# Substitutions in a minibinder against a bacterial DUF6984 protein

The target was a DUF6984 domain-containing protein from Bacteria.

Target sequence: MPLRKPSPEELRFISFLIREASTKIASKWEDSLMVTSMDDAGLGSLLLYPSGKIVNDREFGRVMFEVEFKDADNVPVVASLNLDQHGELFELDIWKVNFDPLIRFPDV

Starting minibinder sequence: MEITVEKNGYEIKVLPKREGSIFYGAAVYDKNGKDLLLAVARLDKKTGELTIVAKLIIDPDITDEELDDINDDVLLEAAEEVVDELN

Folding the sequences together gives this model.
């Protein structure tokens, strides 16, 4: 799976969730973070690689922060920023209530 | 995979967003198959507790009686049965 830099919009949203969680994350994660889009029919979910490299054998550890927001079409969306079993950024898990693709992340 | 549960005469389809996700979707239909509402539940993997975290009313004519019959407790019961069956 090809790693890519997060878009500015994705990075802003991830940064917002980390700030709201009041969790201290190494300051260099923003420069090193790489992502891949999940195969979720355009919901916007991401696998997160804070080291910038693929790490195997990761599994869900815990929710760092969760938020509900409205998409551009006013449909509710839930997003969860999750950590792996070692406390490292793991995934951004997104569900739009009506199963439609995500139009855009909210202004944060 | 989705699983359908009946509660108070309504059909509630519950499905995980995907394998490994903490989110489960619910779609509620009346006895005639009319779409009433959608909901999302979140599973706390440590405690097994489910919480309704979003809802969308589909039917603009949904009644207070229908909303009482498919309240959050009913939706959570349906979601718990499906989570138990899948795990």
């Amino acid at each position: 799976m090809p790693l890519r830099k997060p878009s500015p919009e994705e990075l802003r949203f991830i940064s917002f969730l980390i700030r709201e969680a009041s969790t201290k994350i190494a300051s260099k994660w923003e420069d090193s973070l790489m992502v891949t889009s999940m195969d979720d029919a355009g919901l916007g979910s991401l696998l997160l690689y804070p080291s910038g490299k693929i790490v195997n054998d990761r599994e869900f550890g815990r929710v760092m922060f969760e938020v509900e927001f409205k998409d551009a079409d006013n449909v509710p969306v839930v997003a969860s920023l999750n950590l792996d079993q070692h406390g490292e950024l793991f995934e951004l898990d997104i569900w739009k209530v009506n199963f439609d693709p995500l139009i855009r992340f909210p202004d944060v | 995979m989705e699983i359908t549960v009946e509660k108070n005469g309504y059909e509630i389809k519950v499905l995980p967003k995907r394998e490994g996700s903490i989110f489960y979707g619910a779609a509620v239909y009346d006895k005639n198959g009319k779409d009433l509402l959608l909901a999302v539940a979140r599973l706390d993997k440590k405690t097994g507790e489910l919480t309704i975290v979003a809802k969308l009313i589909i039917d603009p004519d949904i009644t207070d009686e229908e909303l009482d019959d498919i309240n959050d407790d009913v939706l959570l019961e349906a979601a718990e049965e499906v989570v138990d069956e899948l795990n």

All structures and binding outcomes described here were computed, and none was measured in an experiment.

## R18D, L38I and K55F

The first mutant, carrying R18D, L38I and K55F, ranked far worse than the starting design. Binder R18 had formed salt bridges with target E91 and D93, while binder L38 had rested against target V97 and N98. The mutant could not be placed reliably on the target. Repulsion between the new aspartate and the acidic pair was a plausible cause, although that substitution was not tested alone.

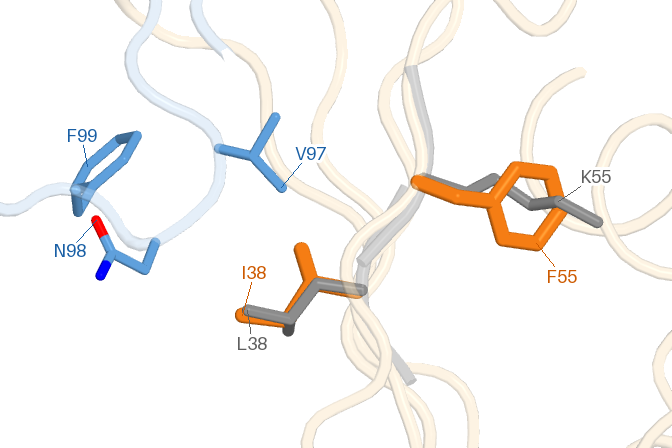
L38I and K55F near target V97, N98 and F99, with old side chains in gray, new ones in orange and target residues in blue. These views use one predicted model apiece and draw its polar contacts as dashes; the text goes by what most predictions agree on, which may be fewer bonds.

## L15V, G25D and K45W

Together, L15V, G25D and K45W were predicted to diminish binding greatly, and no dependable binding mode emerged. In the starting binder, L15 and G25 lay at the edge of target W95, and K45 leaned on target F60. A charge beside the tryptophan ring, or extra bulk beside the phenylalanine, may have been hard to accommodate.

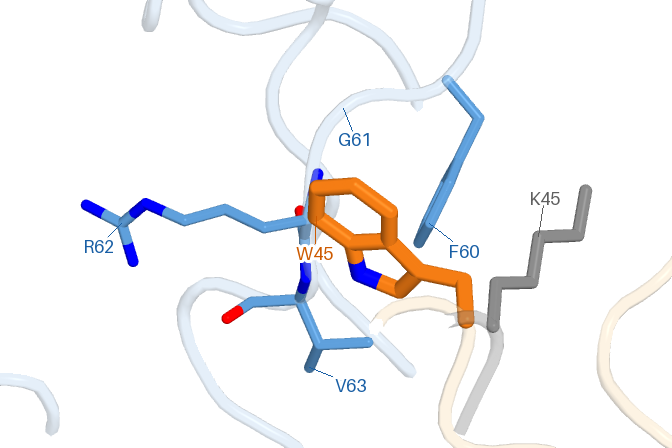
K45W with target F60, G61, R62 and V63, the mutant laid onto the earlier design's pose.

## F23Y, G25F and K46N

The combination of F23Y, G25F and K46N ranked worse than the start. On the binder's third strand, Y23 gained hydrogen bonds to target E66 and S80, and F25 reached target W95 and F99. Binder N46 bonded to the backbone of target G61. However, binder R18 lost its salt bridges to target E91 and D93, which may have outweighed these additions.

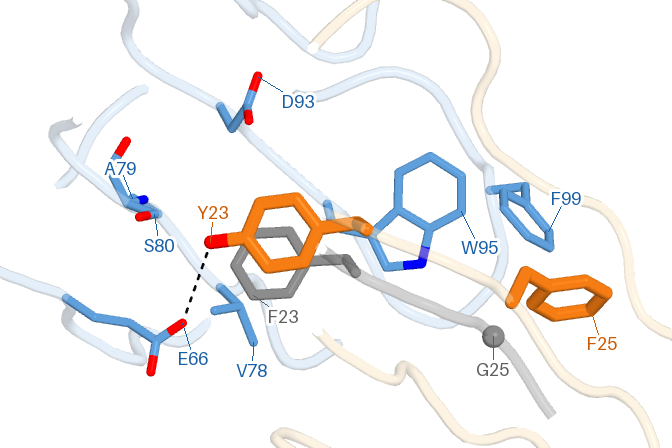
F23Y and G25F among target E66, S80, D93, W95 and F99.

## K17A, R18H and A54L

With K17A, R18H and A54L, the design was predicted to bind more tightly and became the running best. On the binder's fifth strand, L54 settled against target E68, P76, V77, V78 and V97, a largely nonpolar patch that alanine had only grazed.

In the binder's loop, A17 kept contact with target W95 but gave up the lysine's other interactions, including salt bridges to target D40 and D93. Binder H18 traded the arginine's salt bridges for a hydrogen bond to target D93, and the backbone of binder I22 bonded to the same aspartate. Fuller packing and new hydrogen bonds apparently compensated for the lost charge pairs.

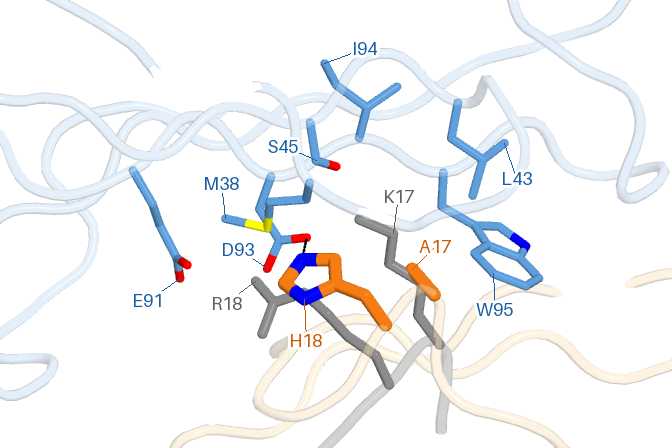
K17A and R18H beside target M38, L43, E91, D93 and W95.

## R42F, V53Y and L56M

Adding R42F, V53Y and L56M gave a mutant that ranked far worse than the running best. Binder R42, on the fourth strand, had formed a salt bridge with target E66, whereas phenylalanine found no lasting partner. Binder Y53 only brushed the surface, and M56 shifted from target V97 to target E68 and P76. Losing the charge pair probably contributed.

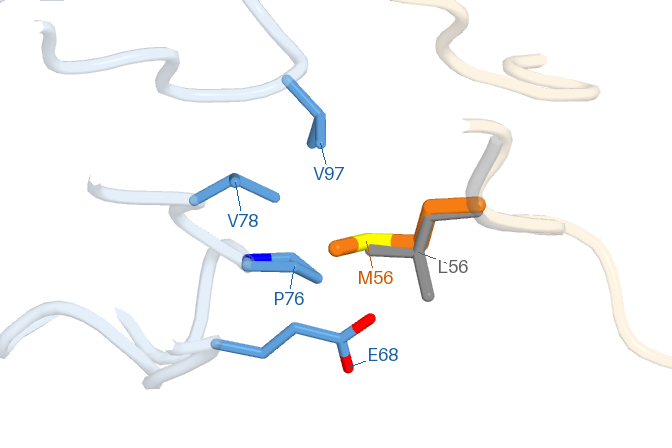
L56M with target E68, P76, V78 and V97, the old binder laid onto the new pose.

## F23Y and V40A

The pair F23Y and V40A was predicted to boost binding and was carried forward. Binder Y23 preserved the ring's packing across target E66, V78, A79, S80, D93 and W95 and added hydrogen bonds to E66 and S80. Binder A40 still met target W95, though no longer V97. A ring bearing a hydroxyl seemed suited to this partly polar surface, and its poorer showing alongside G25F and K46N suggested that the accompanying substitutions mattered.

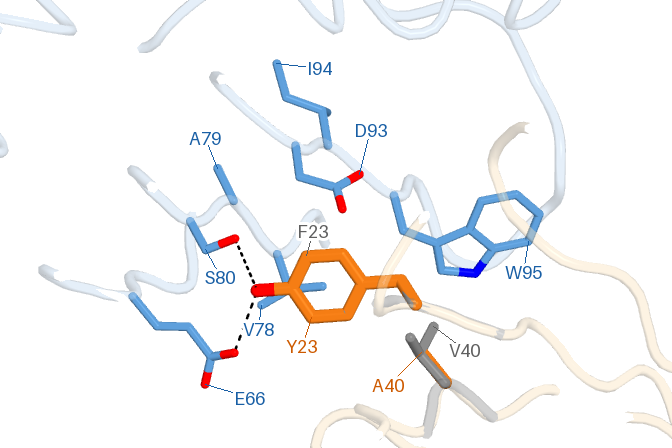
F23Y and V40A against target E66, V78, S80, D93 and W95.

## S21M, R42I and V53I

Predicted binding fell sharply with S21M, R42I and V53I, and the mutant's placement was uncertain. Binder S21 had hydrogen-bonded to target D93, binder R42 had paired with target E66, and binder V53 had touched target V78. The nonpolar side chains at positions 21 and 42 could not satisfy those carboxylates, a likely reason for the decline.

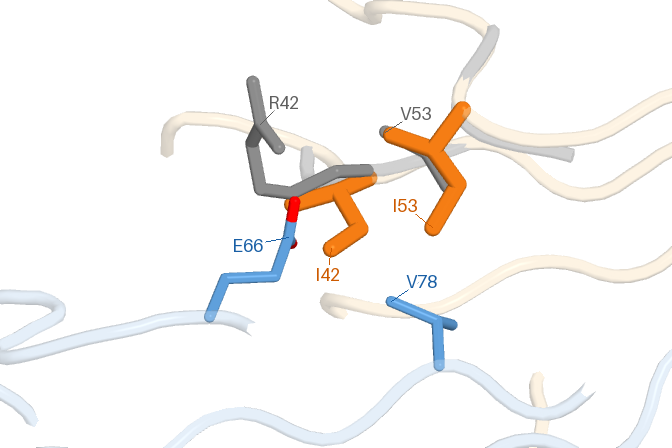
V53I and R42I near target E66 and V78, the mutant superimposed on the earlier design's pose.

## L15I, H18L and A27I

The mutant bearing L15I, H18L and A27I ranked far worse. Binder L18 retained contact with target D40 but lost M38 and the hydrogen bond to D93. Binder I15 and I27 both touched target F99, although position 15 no longer reached target W95, and binder Y23 stopped packing against target A79 and S80. Leucine was probably a poor match for the acidic surroundings of position 18.

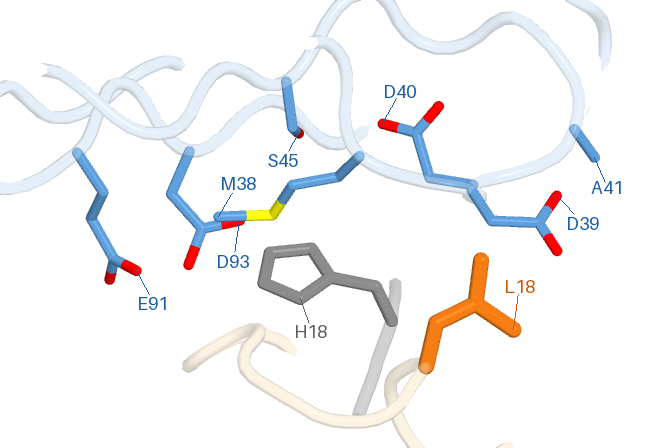
H18L near target M38, D40, E91 and D93.

## L15S and L54M

Much weaker binding was predicted for L15S with L54M. On the binder's second strand, L15 had lain against target W95 and F99, but the small, polar serine made no stable contact. Binder M54 kept the same partners as leucine, while binder Y23 and V53 lost target A79 and V78, respectively. Uncovering the aromatic pair offered the simplest explanation, without excluding a cost from methionine.

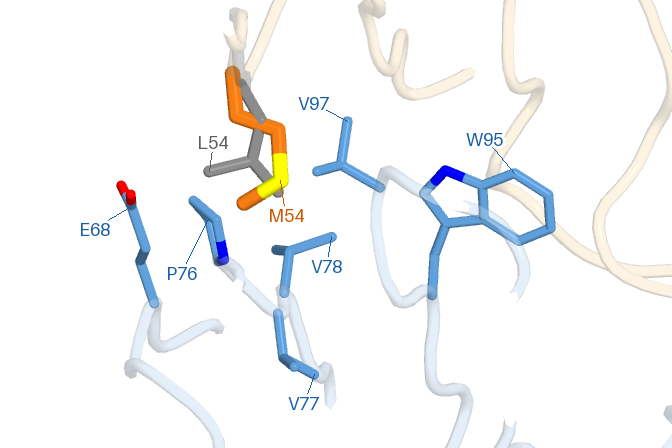
L54M against target E68, P76, V77, V78 and V97.

## Y23V, A40E and R42G

Introducing Y23V, A40E and R42G made the design rank far worse, with no trustworthy model of the complex. Both the tyrosine's hydrogen bond and the arginine's salt bridge to target E66 depended on side chains now removed. Binder position 40, previously against target W95, also acquired a charge. Any of these changes could have disrupted the interface.

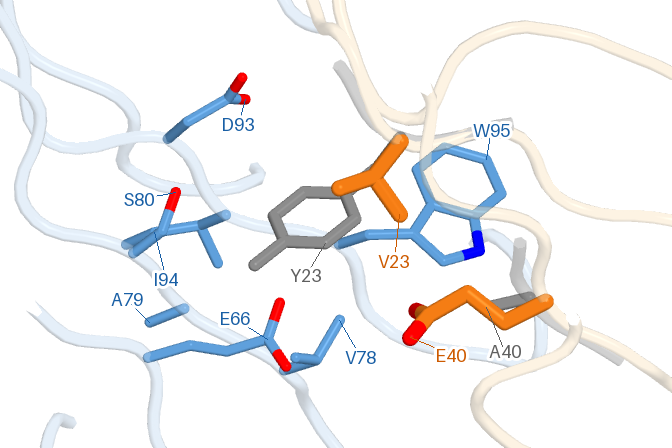
Y23V and A40E with target E66, V78, S80, D93 and W95, the mutant laid onto the earlier design's pose.

## L15H, A17L and L54M

The substitutions L15H, A17L and L54M were predicted to diminish binding severely. Binder L15 and A17 had both contacted target W95, so a more polar residue at one position and a larger one at the other may have spoiled the fit around that ring. The mutant's orientation was too uncertain to check this.

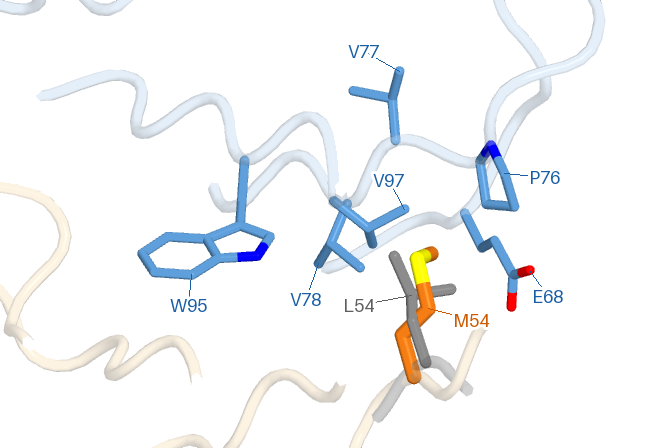
L54M beside target E68, P76, V78, W95 and V97.

## Y23H and L38F

A mutant with Y23H and L38F ranked worse than the running best. Binder H23 hydrogen-bonded to target E66 and D93 but no longer reached A79 or S80. Binder F38 added contact with target F99, while binder A40 lost target W95. The smaller ring at position 23 seemed to replace tyrosine's polar role better than its packing.

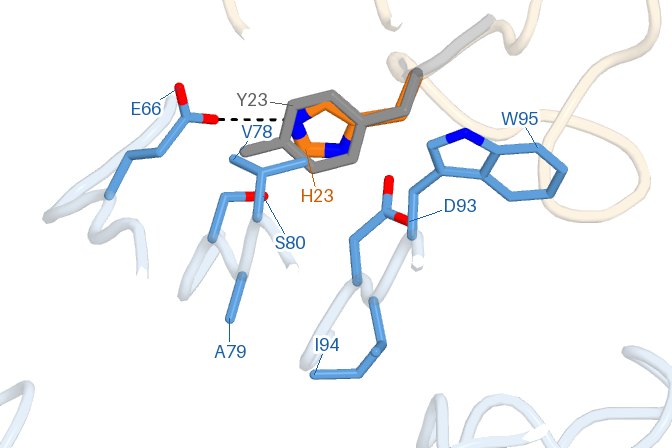
Y23H among target E66, V78, A79, S80, D93 and W95.

## A26L and L38N

The design carrying A26L and L38N was predicted to bind far more tightly and became the running best. On the binder's fourth strand, N38 lay against target V97 and F99, where leucine had met V97 and N98. Binder L26, like the alanine before it, only skimmed target F99, and binder A40 and V53 lost their packing against target W95 and V78. These contacts did not explain so large a gain, and neither substitution was tested separately.

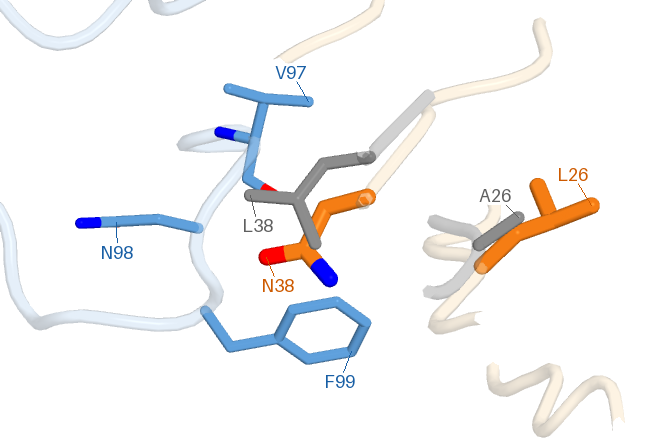
L38N and A26L near target V97, N98 and F99.

## G25F and R42Y

Against the new running best, G25F with R42Y ranked far worse and yielded no reliable complex. Tyrosine could not reproduce the salt bridge from binder R42 to target E66. Binder G25 had sat at the fringe of target W95 and F99, where a large ring may have caused crowding.

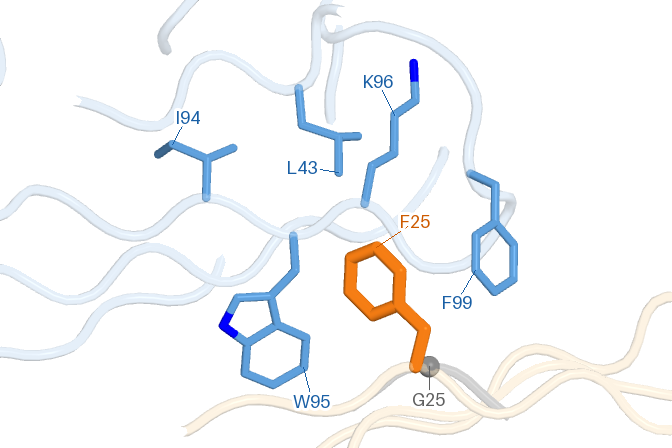
G25F beside target L43, I94, W95, K96 and F99.

## I22H and N38A

A large loss of predicted binding followed I22H and N38A. In the binder's loop, I22 had rested on target F60 and bonded through its backbone to target D93; histidine instead hydrogen-bonded to target S80. Binder A38 kept target V97 but lost F99. Each substitution thus gave up contact with a target phenylalanine, which may account for the result.

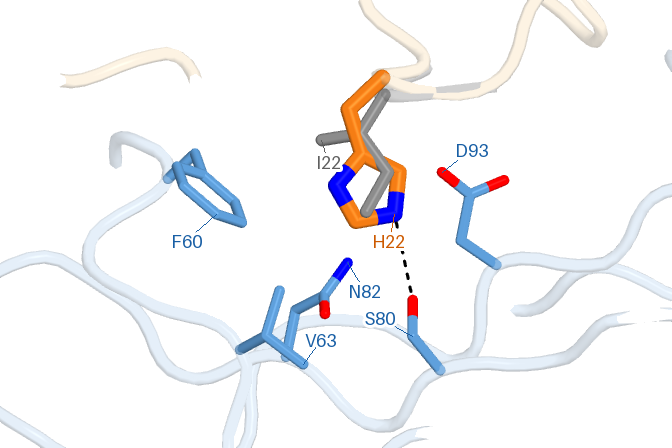
I22H with target F60, V63, S80, N82 and D93.

## H18R, S21T and Y23F

Combining H18R, S21T and Y23F produced a mutant predicted to bind more weakly. Binder R18 recovered the salt bridges to target E91 and D93, and binder T21 maintained the hydrogen bond to D93. Binder F23, however, lost the hydrogen bonds to target E66 and S80 and the contact with A79. The restored charge pairs apparently did not make up for the missing hydroxyl.

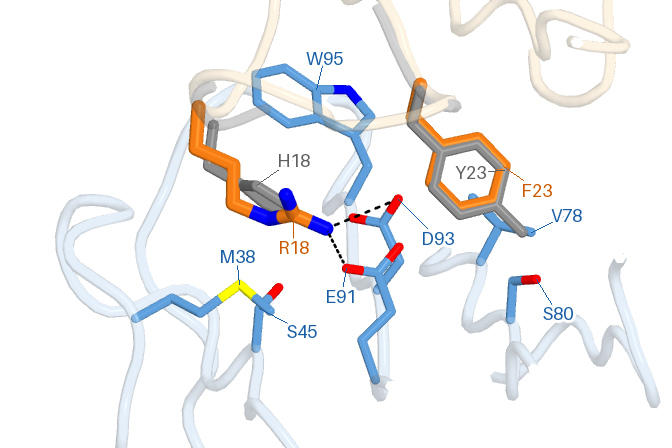
Y23F and H18R near target M38, S80, E91, D93 and W95.

## A17E and L56V

The A17E and L56V mutant ranked far worse. Binder E17 reached target L43 and I94 and hydrogen-bonded to target S45, much as the original lysine had, but it brought a negative charge close to target D40 and D93. Binder V56 kept target V97 and added P76, while binder H18 and N38 lost packing against target D93 and F99, respectively. Repulsion probably outweighed the added contacts.

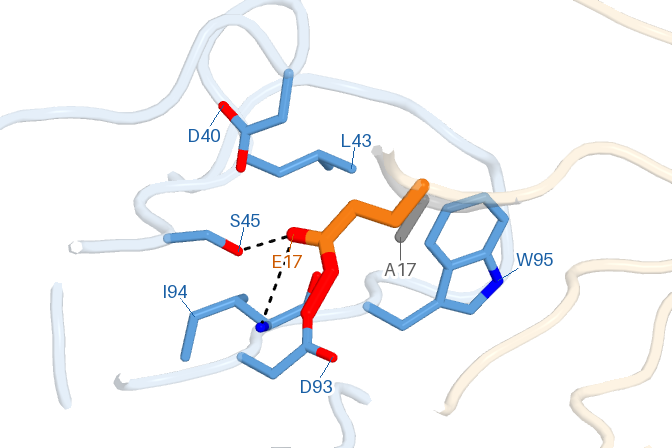
A17E among target D40, L43, S45, D93, I94 and W95.

## A17L, Y23F and N38A

Binding was predicted to diminish greatly with A17L, Y23F and N38A. The binder shifted on the target, and its F23 left the site held by tyrosine for target F60. Binder L17 and A38 both touched target W95, but binder S21 and I22 lost their hydrogen bonds to target D93. Extra bulk at position 17 and the missing hydroxyl may together have unseated the loop.

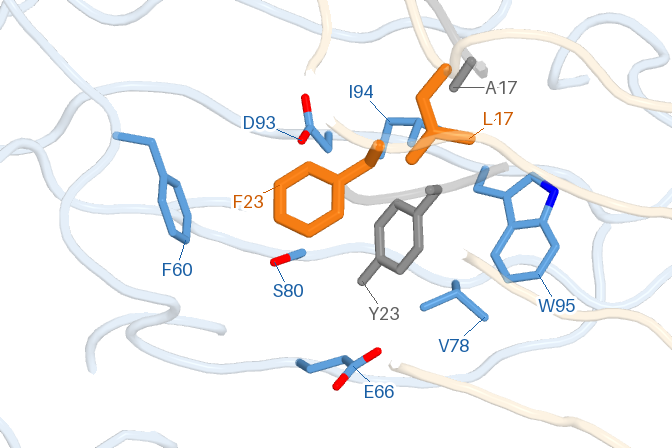
Y23F and A17L with target F60, E66, S80, D93 and W95.

## I22L, V53K and L54V

The set I22L, V53K and L54V ranked far worse than the running best. Binder L22 preserved the isoleucine's interactions, and binder K53 gained a salt bridge to target E66. The shorter V54, though, no longer reached target V77 or V78, and binder Y23 lost its hydrogen bond to target S80. The new charge pair seemed insufficient to offset these losses.

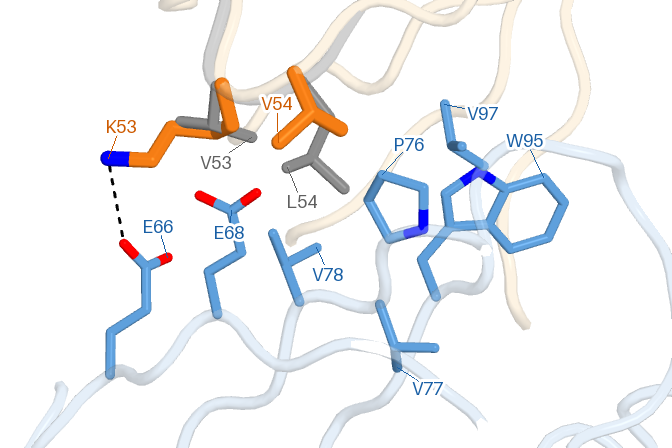
L54V and V53K beside target E66, E68, P76, V77, V78 and V97.

## The design with K17A, R18H, F23Y, A26L, L38N, V40A and A54L

The best design overall was the one completed by A26L and L38N, which also inherited K17A, R18H, A54L, F23Y and V40A. It ranked far better than the start, and its interface was predicted with confidence.

Final sequence: MEITVEKNGYEIKVLPAHEGSIYYGLAVYDKNGKDLLNAAARLDKKTGELTIVLKLIIDPDITDEELDDINDDVLLEAAEEVVDELN

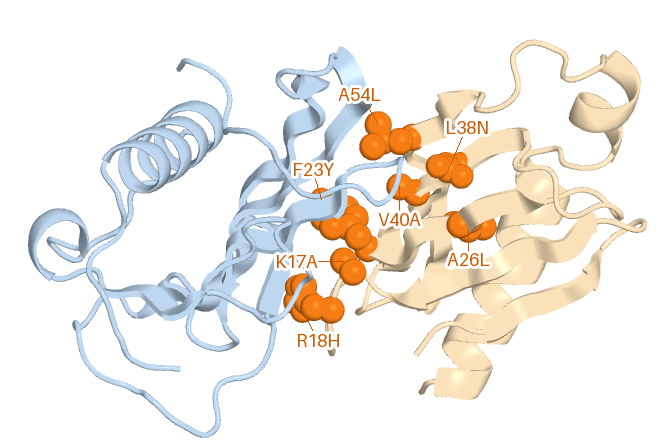
The final complex, with the target in pale blue, the binder in pale orange and side chains that differ from the start as orange spheres.

The predictions favored an interface built around binder Y23 and L54. The tyrosine spanned target V78, A79 and W95 while hydrogen-bonding to E66 and S80, and the leucine covered target P76, V77, V78 and V97. Around these, the preferred design set nonpolar side chains against the target's aromatic rings: binder L15 and A27 on target F99, a small A17 on target W95, and I22 on target F60. Asparagine at binder position 38, touching target V97 and F99, was favored in company with L26.

The target's acidic residues were best served by polar partners, namely binder H18, S21 and the backbone of I22 for target D93, and binder R42 for target E66. Mutants ranked worse when they placed acids at binder positions 17 or 18, replaced R42, substituted L15, shrank Y23 or L54, or enlarged G25. Because substitutions always came in groups, these preferences remained inferences. Overall, the predictions favored keeping close packing and the hydrogen bonds to target D93, E66 and S80 over gaining salt bridges at their expense.